The target was the nascent polypeptide-associated complex protein from unclassified Candidatus Micrarchaeota.

Target sequence: MFGKIDPKQMASMMKQMGIKTDEIDAARVVIEKSDGSKIVVENPQVQAIDMRGQKSFQVSGDSHDEAAGEGALSKGEKSDAEIIMEECNCTLQEAEAALEKTKGDLAEAILSLKGD

Starting nanobody, numbered sequentially along its chain: QWQLVESGGGLVQAGGSLRLSCTASGFTFSNIVMGWYRQTAGNEREWVAAILSNGFAKYADSVKGRFTISRDNAKNTVYLQMNSLKPEDTAVYYCAAFTVGLSSSAPFEVYWGQGTPVTVSS

Backbone model:
């Protein structure tokens, strides 16, 4: 079966092609998407490749998503009404009414249902 | 799944020409070095040519001036135009793709096609 090459032969070919590689000791890699949300890789393995001035990076490791702006919840599948229902143990109608009364303010809607 | 499929090999008379093709799938074709190797029975694989994604190419001394490597990134295909063929060019030709590995001790990984035989008769 094929799939092996002598590391010395590979290194020689890469040098002849003018290819340089470098391992970057990085704590994290952050990819900020065009909508402002982020993909984050903590403690990644990062290889930089320079192919005669064309630079690229290979990043590997476990990733997670972050919403735009640190501290925001990235739970896009839950609506505000669903959050209120879970937090306050109330019906959907009650959650929607509280949101309407508080003009969509989730914190005020929760406080209005719990305080009263 | 990645795959490299070669074609274009066959029997040709000395002085003739062949064009080999290799189509890659399952890769992001950018940042891949593509190359051709060849092997005769009982010998190690011999590098023939390589080409970067930007089109920069290098050749083994034994084929310079006779062989031309090219690539079409839109089709994920690399070509080897072999002109002025000699009996000593007889070999199985392998397409190779070199991708970045995850380790500094092995910074590249290589993937091979199945090979396409070329016979150059005198």
């Amino acid at each position: 079966m094929f799939g092996k090459i002598d590391p010395k032969q590979m290194a020689s070919m890469m040098k002849q092609m003018g290819i340089k590689t470098d391992e970057i000791d990085a704590a994290r890699v952050v990819i900020e998407k065009s909508d402002g949300s982020k993909i984050v890789v903590e403690n990644p393995q990062v290889q930089a490749i320079d192919m005669r001035g064309q630079k690229s990076f290979q990043v590997s490791g476990d990733s997670h998503d972050e919403a735009a702006g640190e501290g925001a919840l990235s739970k896009g599948e839950k609506s505000d009404a669903e959050i209120i229902m879970e937090e306050c143990n109330c019906t959907l109608q009650e959650a929607e009414a509280a949101l309407e009364k508080t003009k969509g303010d989730l914190a005020e809607a929760i406080l209005s249902l719990k305080g009263d | 799944q990645w795959q490299l499929v070669e074609s274009g090999g066959g029997l040709v008379q000395a002085g003739g020409s062949l064009r080999l093709s290799c189509t890659a799938s399952g890769f992001t074709f950018s940042n891949i070095v593509m190359g051709w190797y060849r092997q005769t029975a009982g010998n190690e694989r011999e590098w023939v040519a390589a080409i970067l994604s930007n089109g920069f190419a290098k050749y083994a001394d034994s084929v310079k001036g006779r062989f031309t490597i090219s690539r079409d990134n839109a089709k994920n295909t690399v070509y080897l135009q072999m002109n002025s063929l000699k009996p000593e060019d007889t070999a199985v030709y392998y397409c190779a793709a070199f991708t970045v590995g995850l380790s500094s001790s092995a910074p590249f990984e290589v993937y091979w096609g199945q090979g396409t035989p070329v016979t150059v008769s005198s």

All structures and outcomes were computed predictions, with nothing measured in a laboratory.

## Step 1

The mutations p.Ile51Phe/p.Pro107Tyr/p.Phe108Leu altered CDR2 and CDR3 of the starting nanobody, which could not be placed reliably on the target. The variant was predicted to bind more weakly and was dropped. Its placement was also uncertain, so no contacts could explain the decline.

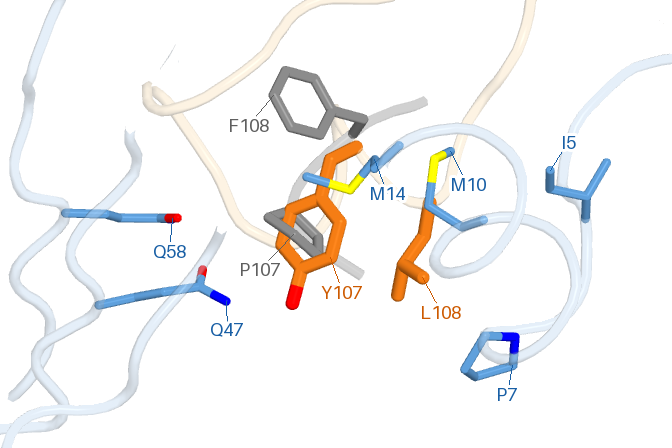
The p.Pro107Tyr/p.Phe108Leu sites near target Met10, Met14 and Gln47, with the old binder laid onto the new pose (old side chains gray, new ones orange, target residues blue). The close-ups each come from a single predicted structure, whose polar contacts are dashed; the text counts only contacts that most of the models share.

## Step 2

In CDR3, p.Val110Gly removed a branched side chain that had no assignable contacts. Predicted binding became tighter, and the variant became the parent sequence. The nanobody now had a defined pose, with a main-chain hydrogen bond between Gly110 and target Ile5. Glycine's small size and flexibility probably let the two backbones approach each other.

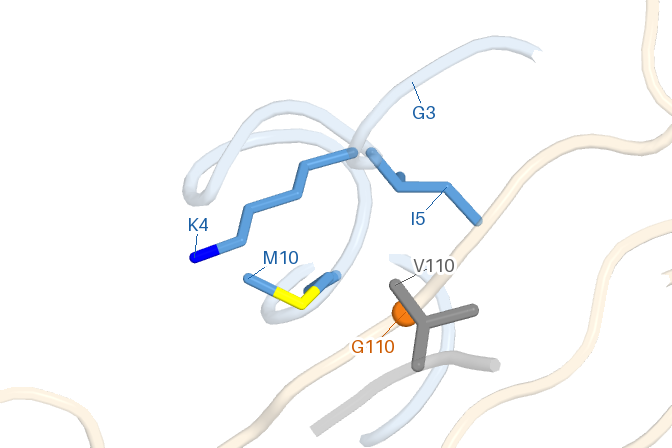
The p.Val110Gly site beside target Gly3, Lys4, Ile5 and Met10.

## Step 3

The CDR2 mutation p.Ser53Trp enlarged a residue that only grazed target Met51. This variant was predicted to bind more weakly and was not kept. Trp53 lay against target Ile49 in a shifted pose. Framework residues Tyr37 and Trp47 gained contacts, but binder Val33 and Ala50 lost target Met13, suggesting that the bulky indole fitted only by displacing existing packing.

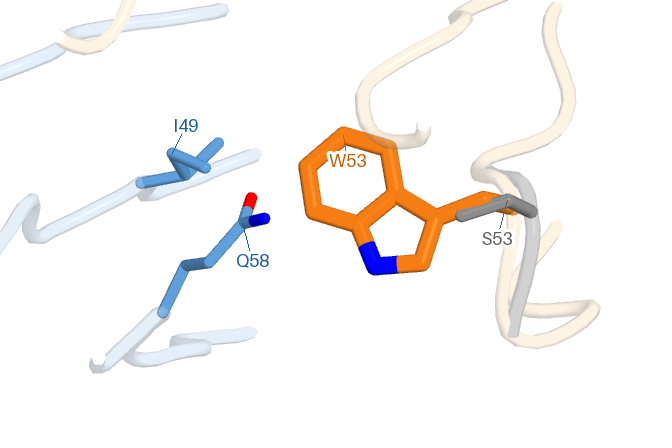
The p.Ser53Trp site with target Ile49 and Gln58, the old binder superimposed on the new pose.

## Step 4

In p.Ser30Pro/p.Ile51Met, the CDR1 serine had no consistent target contact, and the CDR2 isoleucine only brushed target Met17. Predicted binding was essentially unchanged, and the parent sequence was retained. Binder Pro30 and Met51 were as peripheral as the residues they replaced, which probably explained the tolerance.

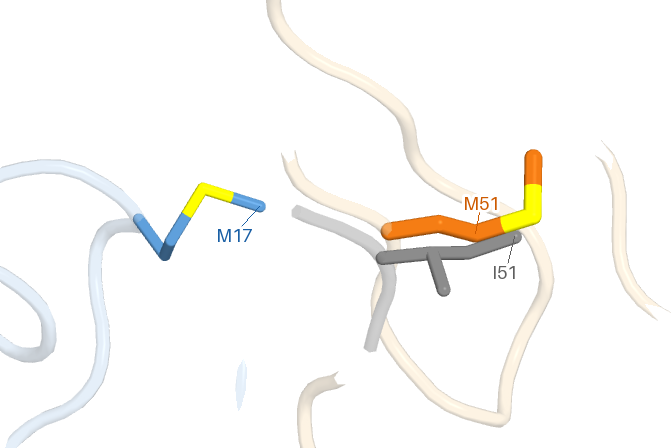
The binder's p.Ile51Met site next to target Met17.

## Step 5

With p.Ser53Leu, the serine at the edge of target Met51 became a medium-sized hydrophobic residue. The variant was predicted to bind about as tightly as the parent sequence and was not adopted. Leu53 packed against target Met51. Leucine thus seemed easier to accommodate than tryptophan, although the added contact brought no evident benefit.

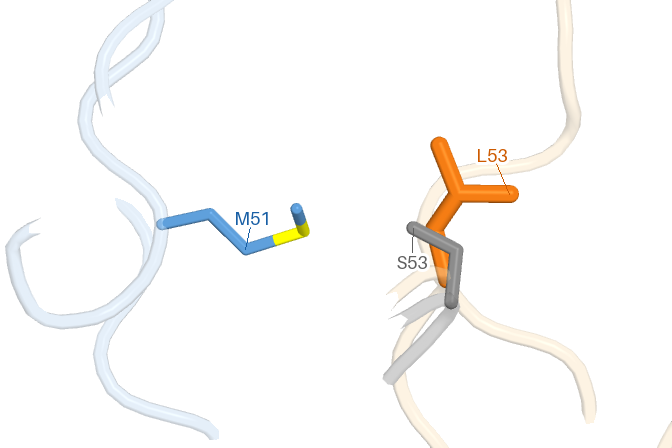
The p.Ser53Leu site beside target Met51.

## Step 6

The pair p.Leu52Ala/p.Phe56Tyr changed CDR2, where Leu52 had contacted target Met17, Ile19, Met51 and Arg52, and Phe56 had rested on target Met17 and Arg52. The double mutant was predicted to bind more tightly, and both mutations entered the parent sequence.

Tyr56 kept the same partners, while Ala52 only skimmed target Met17 and Ile19. Binder Val33 gained packing with target Met17, and binder Val100 reached target Thr21 and hydrogen-bonded through its backbone to target Gln58. A smaller residue at 52 may have let neighboring loops settle closer, although neither mutation was tested alone.

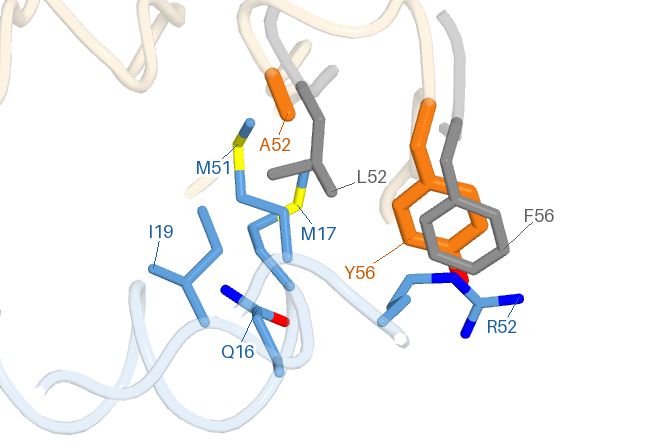
The p.Leu52Ala/p.Phe56Tyr sites among target Met17, Ile19, Met51 and Arg52.

## Step 7

The mutation p.Lys58Arg preserved the charge of a CDR2 residue lying against target Met17. Much weaker binding was predicted, and lysine was retained. Arg58 still touched Met17 and added a hydrogen bond to the backbone of target Gln16, but binder Phe29, Ile32 and Val33 lost target Gln58, Ile19 and Met13, respectively. Accommodating the larger guanidinium group apparently cost more in CDR1 packing than new hydrogen bonds returned.

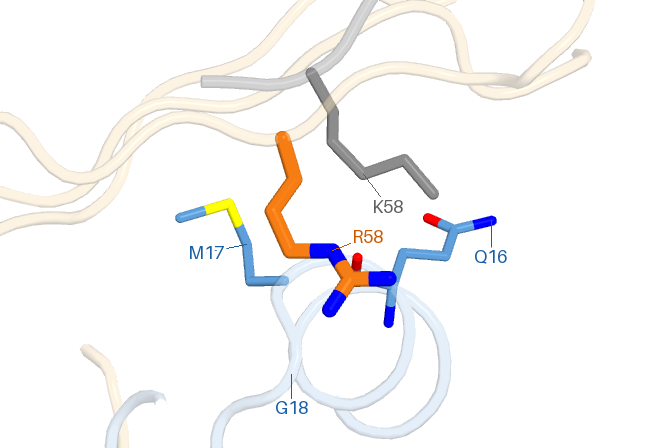
The p.Lys58Arg site with target Gln16, Met17 and Gly18.

## Step 8

In CDR1, p.Ile32Leu moved the branch point of a side chain nestled against target Ile19, Ile49 and Met51. The variant was predicted to bind much more weakly and was discarded. Leu32 made no persistent contact, and binder Phe29 and Val33 also lost packing. Because the two isomers are similarly hydrophobic, isoleucine's shape was probably what mattered.

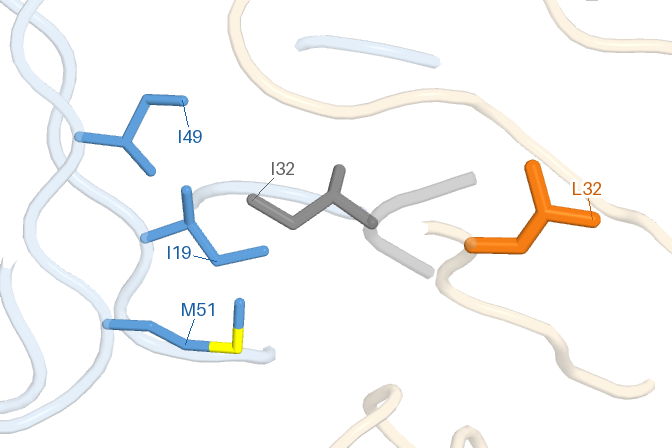
The p.Ile32Leu site near target Ile19, Ile49 and Met51.

## Step 9

Two aromatic residues were replaced in p.Phe29Asp/p.Tyr111His: Phe29 had leaned on target Gln58, and Tyr111 on target Lys4. Predicted binding was far weaker, so the parent sequence stood. No reliable pose emerged. Losing broad ring surfaces against these long target side chains may have contributed, but the two effects could not be separated.

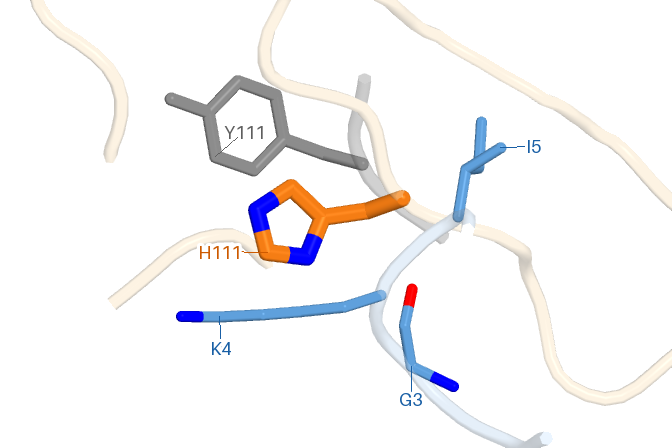
The p.Tyr111His site with target Gly3, Lys4 and Ile5.

## Step 10

The mutations p.Ser103Thr/p.Ser104Arg/p.Phe108Glu all fell in CDR3. Ser103 had lightly touched target Glu23 and Gln47, Ser104 had hydrogen-bonded to Glu23, and Phe108 had packed against target Met10, Met14, Ile19 and Thr21. The combination was predicted to bind much more weakly and was set aside. It could not be positioned with confidence. Placing a carboxylate in a largely hydrophobic patch was a plausible cause, though it was not isolated.

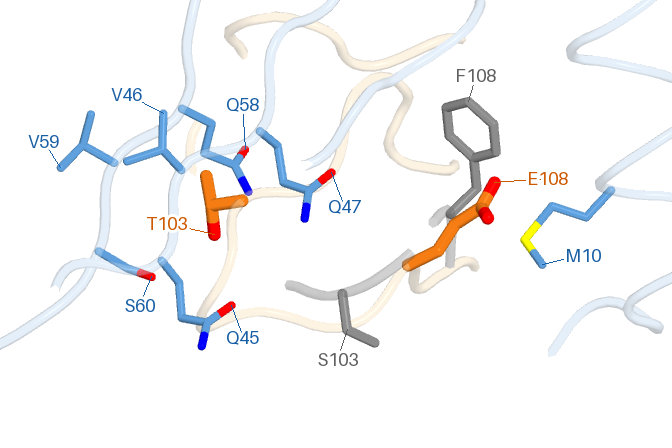
The p.Ser103Thr/p.Phe108Glu sites with target Met10, Gln47 and Gln58, the variant laid onto the earlier design's pose.

## Step 11

In p.Ala50Arg/p.Pro107Leu, the CDR2 alanine had sat against target Met13 and Met17, while the CDR3 proline had scarcely reached target Thr21. The prediction was for much weaker binding, and neither mutation was kept. The binding mode was unresolved. A long, charged arginine may have fitted poorly where a methyl group had met two methionines, although losing proline could also have loosened CDR3.

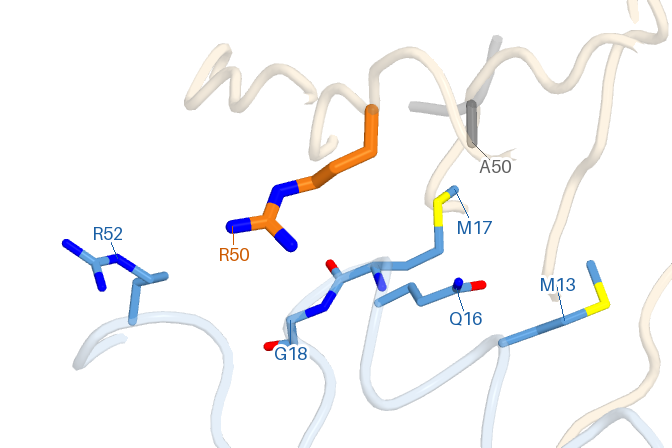
The p.Ala50Arg site near target Met13, Met17 and Arg52.

## Step 12

The set p.Phe29Asn/p.Ile32Thr/p.Tyr111Leu replaced the rings resting on target Gln58 and Lys4, along with the isoleucine contacting target Ile19, Ile49 and Met51. This variant was predicted to bind far more weakly and was rejected. Neither Asn29 nor Thr32 held a contact, and Leu111 only brushed the target's N-terminal segment. CDR3 gained some packing, but binder Val33 and Trp47 lost target Met13. The smaller, more polar CDR1 residues probably covered the hydrophobic surface poorly, though their share of the loss was unknown.

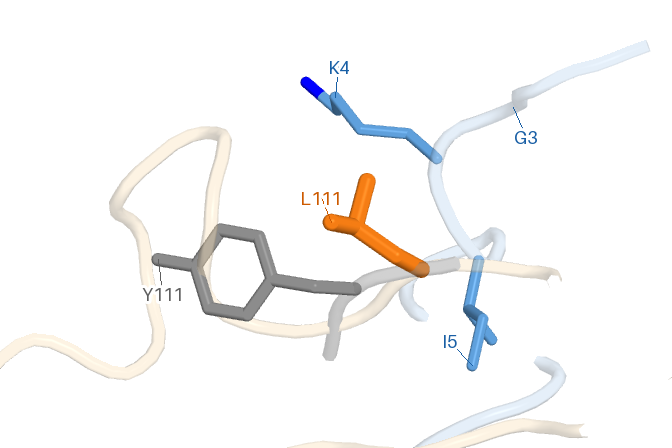
The p.Tyr111Leu site alongside target Gly3, Lys4 and Ile5.

## Step 13

The single mutation p.Phe108Met substituted a flexible chain for the ring that contacted target Met10, Met14, Ile19 and Thr21. Predicted binding weakened sharply, and phenylalanine stayed. Met108 touched target Met14 and Ile49 in a shifted pose, and several original CDR1 contacts disappeared as others formed. Hydrophobicity alone seemed insufficient here; the rigid ring may have fixed the nanobody's orientation.

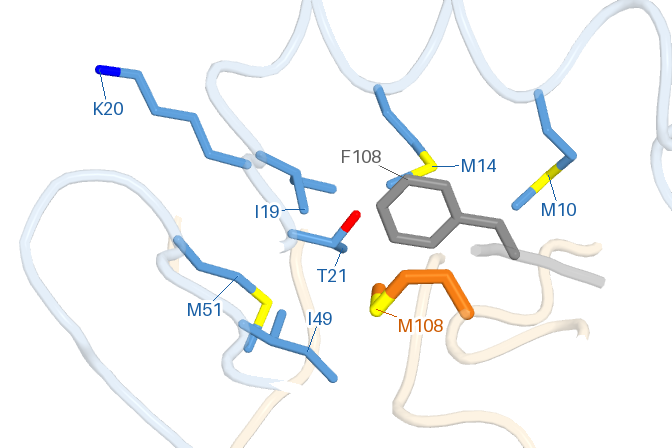
The p.Phe108Met site among target Met10, Met14, Ile19, Thr21 and Ile49.

## Step 14

The pair p.Val33Trp/p.Gly101Ser enlarged a CDR1 valine seated on target Met13, Met14 and Met17 and a CDR3 glycine in marginal contact with target Gln47 and Gln58. The variant was predicted to bind much more weakly and was not carried forward. Trp33 lay on target Ile49 and Met51 instead, Ser101 remained marginal, and binder Phe29, Ile32 and Trp47 lost contacts. Tryptophan was probably too large for the valine's site, although an effect of Ser101 could not be excluded.

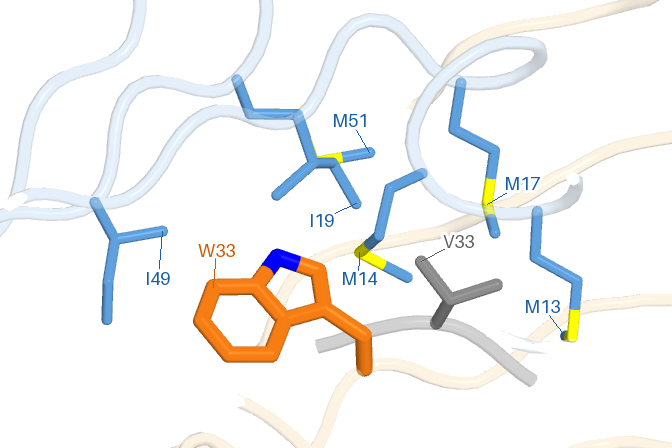
The p.Val33Trp site with target Met13, Met14, Met17, Ile49 and Met51.

## Step 15

In p.Ala50Arg/p.Gly101Arg/p.Leu102Ile, the alanine had contacted target Met13 and Met17, the glycine had grazed target Gln47 and Gln58, and the leucine's backbone had hydrogen-bonded to Gln47. Far weaker binding was predicted, leaving the parent sequence in place. No dependable pose was obtained. Both variants containing Arg50 thus behaved alike, consistent with limited room there, though each carried other mutations.

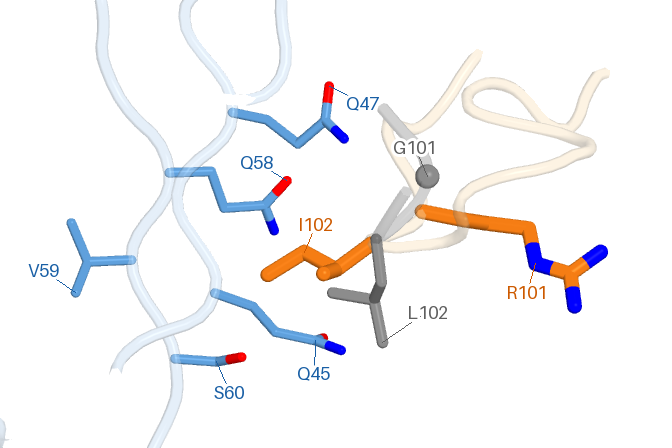
The p.Gly101Arg/p.Leu102Ile sites near target Gln45, Gln47 and Gln58.

## Step 16

The mutations p.Gly110Tyr/p.Tyr111Ser replaced the glycine paired with the backbone of target Ile5 and the tyrosine lying along target Lys4. The variant was predicted to bind more weakly and was dropped. Tyr110 packed against target Ile5 and Met10 and hydrogen-bonded to the Ile5 backbone, but the main-chain pairing was gone. Ser111 had no stable partner, and binder Val33 and Tyr37 lost target Met13. The new packing apparently did not offset these losses.

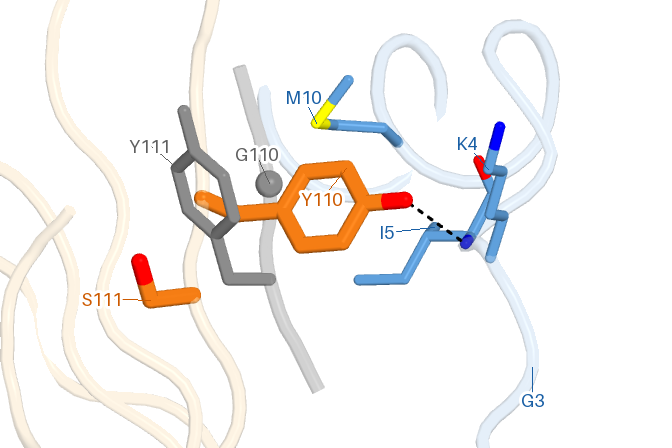
The p.Gly110Tyr/p.Tyr111Ser sites beside target Lys4, Ile5 and Met10.

## Step 17

With p.Phe108Tyr, a hydroxyl was added to the ring facing target Met10, Met14, Ile19 and Thr21. The variant was predicted to bind much more weakly, and the parent sequence was kept. Its placement was too uncertain to assign contacts. The mostly nonpolar site may have offered the hydroxyl neither room nor a suitable hydrogen-bond partner.

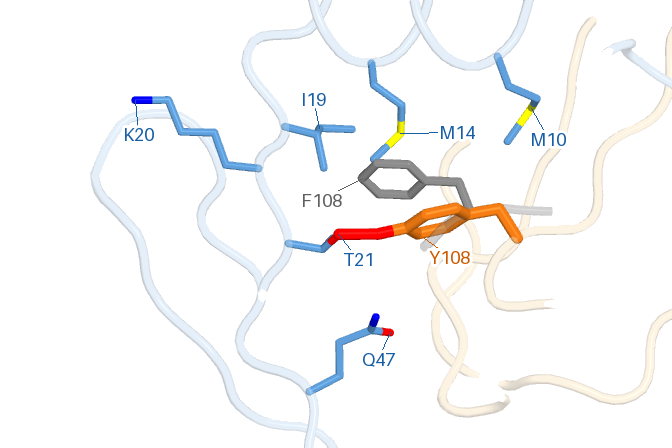
The p.Phe108Tyr site with target Met10, Met14, Ile19 and Thr21.

## Step 18

The set p.Asn54Asp/p.Phe98Tyr/p.Leu102Arg spanned CDR2 and CDR3. Asn54 had touched target Met51 and hydrogen-bonded to target Gln54, Phe98 had packed against target Ile5, Met10, Met13 and Met14, and the Leu102 backbone had bonded to target Gln47. The triple mutant was predicted to bind more tightly, and all three mutations were kept.

Asp54 stayed against target Met51 and exchanged the Gln54 interaction for a salt bridge with target Arg52. Tyr98 preserved the ring's contacts, while Arg102 kept the backbone bond and added packing with target Gln45. Binder Lys58 also reached target Gln16. The charge pair was a plausible contributor, but no mutation could be credited individually.

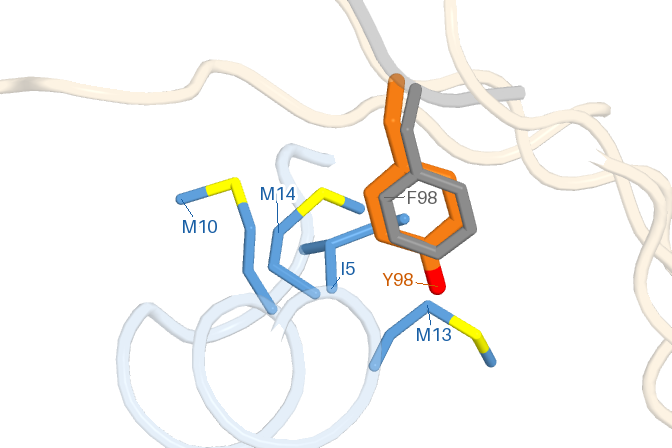
The p.Phe98Tyr site among target Ile5, Met10, Met13 and Met14.

## Final design and target preferences

The best design overall came from step 18: QWQLVESGGGLVQAGGSLRLSCTASGFTFSNIVMGWYRQTAGNEREWVAAIASDGYAKYADSVKGRFTISRDNAKNTVYLQMNSLKPEDTAVYYCAAYTVGRSSSAPFEGYWGQGTPVTVSS

It carried p.Leu52Ala/p.Asn54Asp/p.Phe56Tyr/p.Phe98Tyr/p.Leu102Arg/p.Val110Gly and was predicted to bind much more tightly than the starting nanobody. Confidence in its modelled interface was moderate.

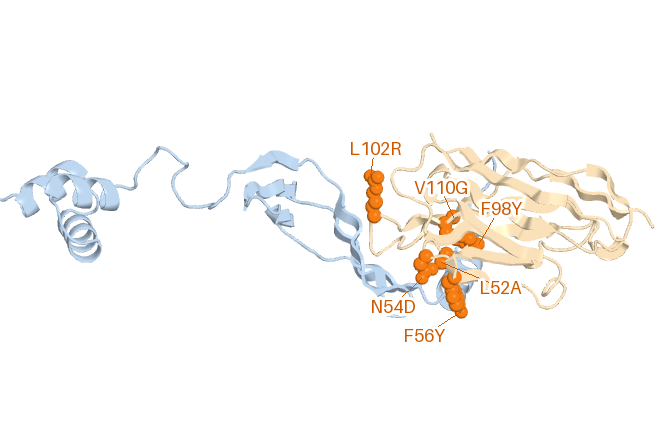
The whole final complex, with the target pale blue, the binder pale orange and side chains differing from the start as orange spheres.

The predictions favored closely fitted hydrophobic side chains over the target's methionine-rich helix (Met10, Met13, Met14 and Met17) and adjoining strands. The clearest preferences on the binder were phenylalanine at 108 and isoleucine at 32, where even conservative single mutations greatly weakened predicted binding. An aromatic ring at 98 and compact residues at 33 and 50 also covered the helix, supported by Tyr37, Trp47 and Lys58, with lysine preferred to arginine.

Around this core, the favored design made backbone hydrogen bonds: from Gly110 and Trp112 to target Ile5 and Gly3, and from Val100, Arg102 and Ser104 to target Gln58, Gln47 and Glu23. Combined mutations pointed, less directly, to aromatic residues at binder positions 29 and 111, a small residue at 52, and Asp54 and Tyr56 beside target Arg52.

The predictions disfavored bulk at 33, 50 and 110, tryptophan at 53, and added polarity at 29, 32 and 108, although several of these were tested only in combination. New contacts generally did not improve predicted binding when they came at the expense of the existing CDR1 packing.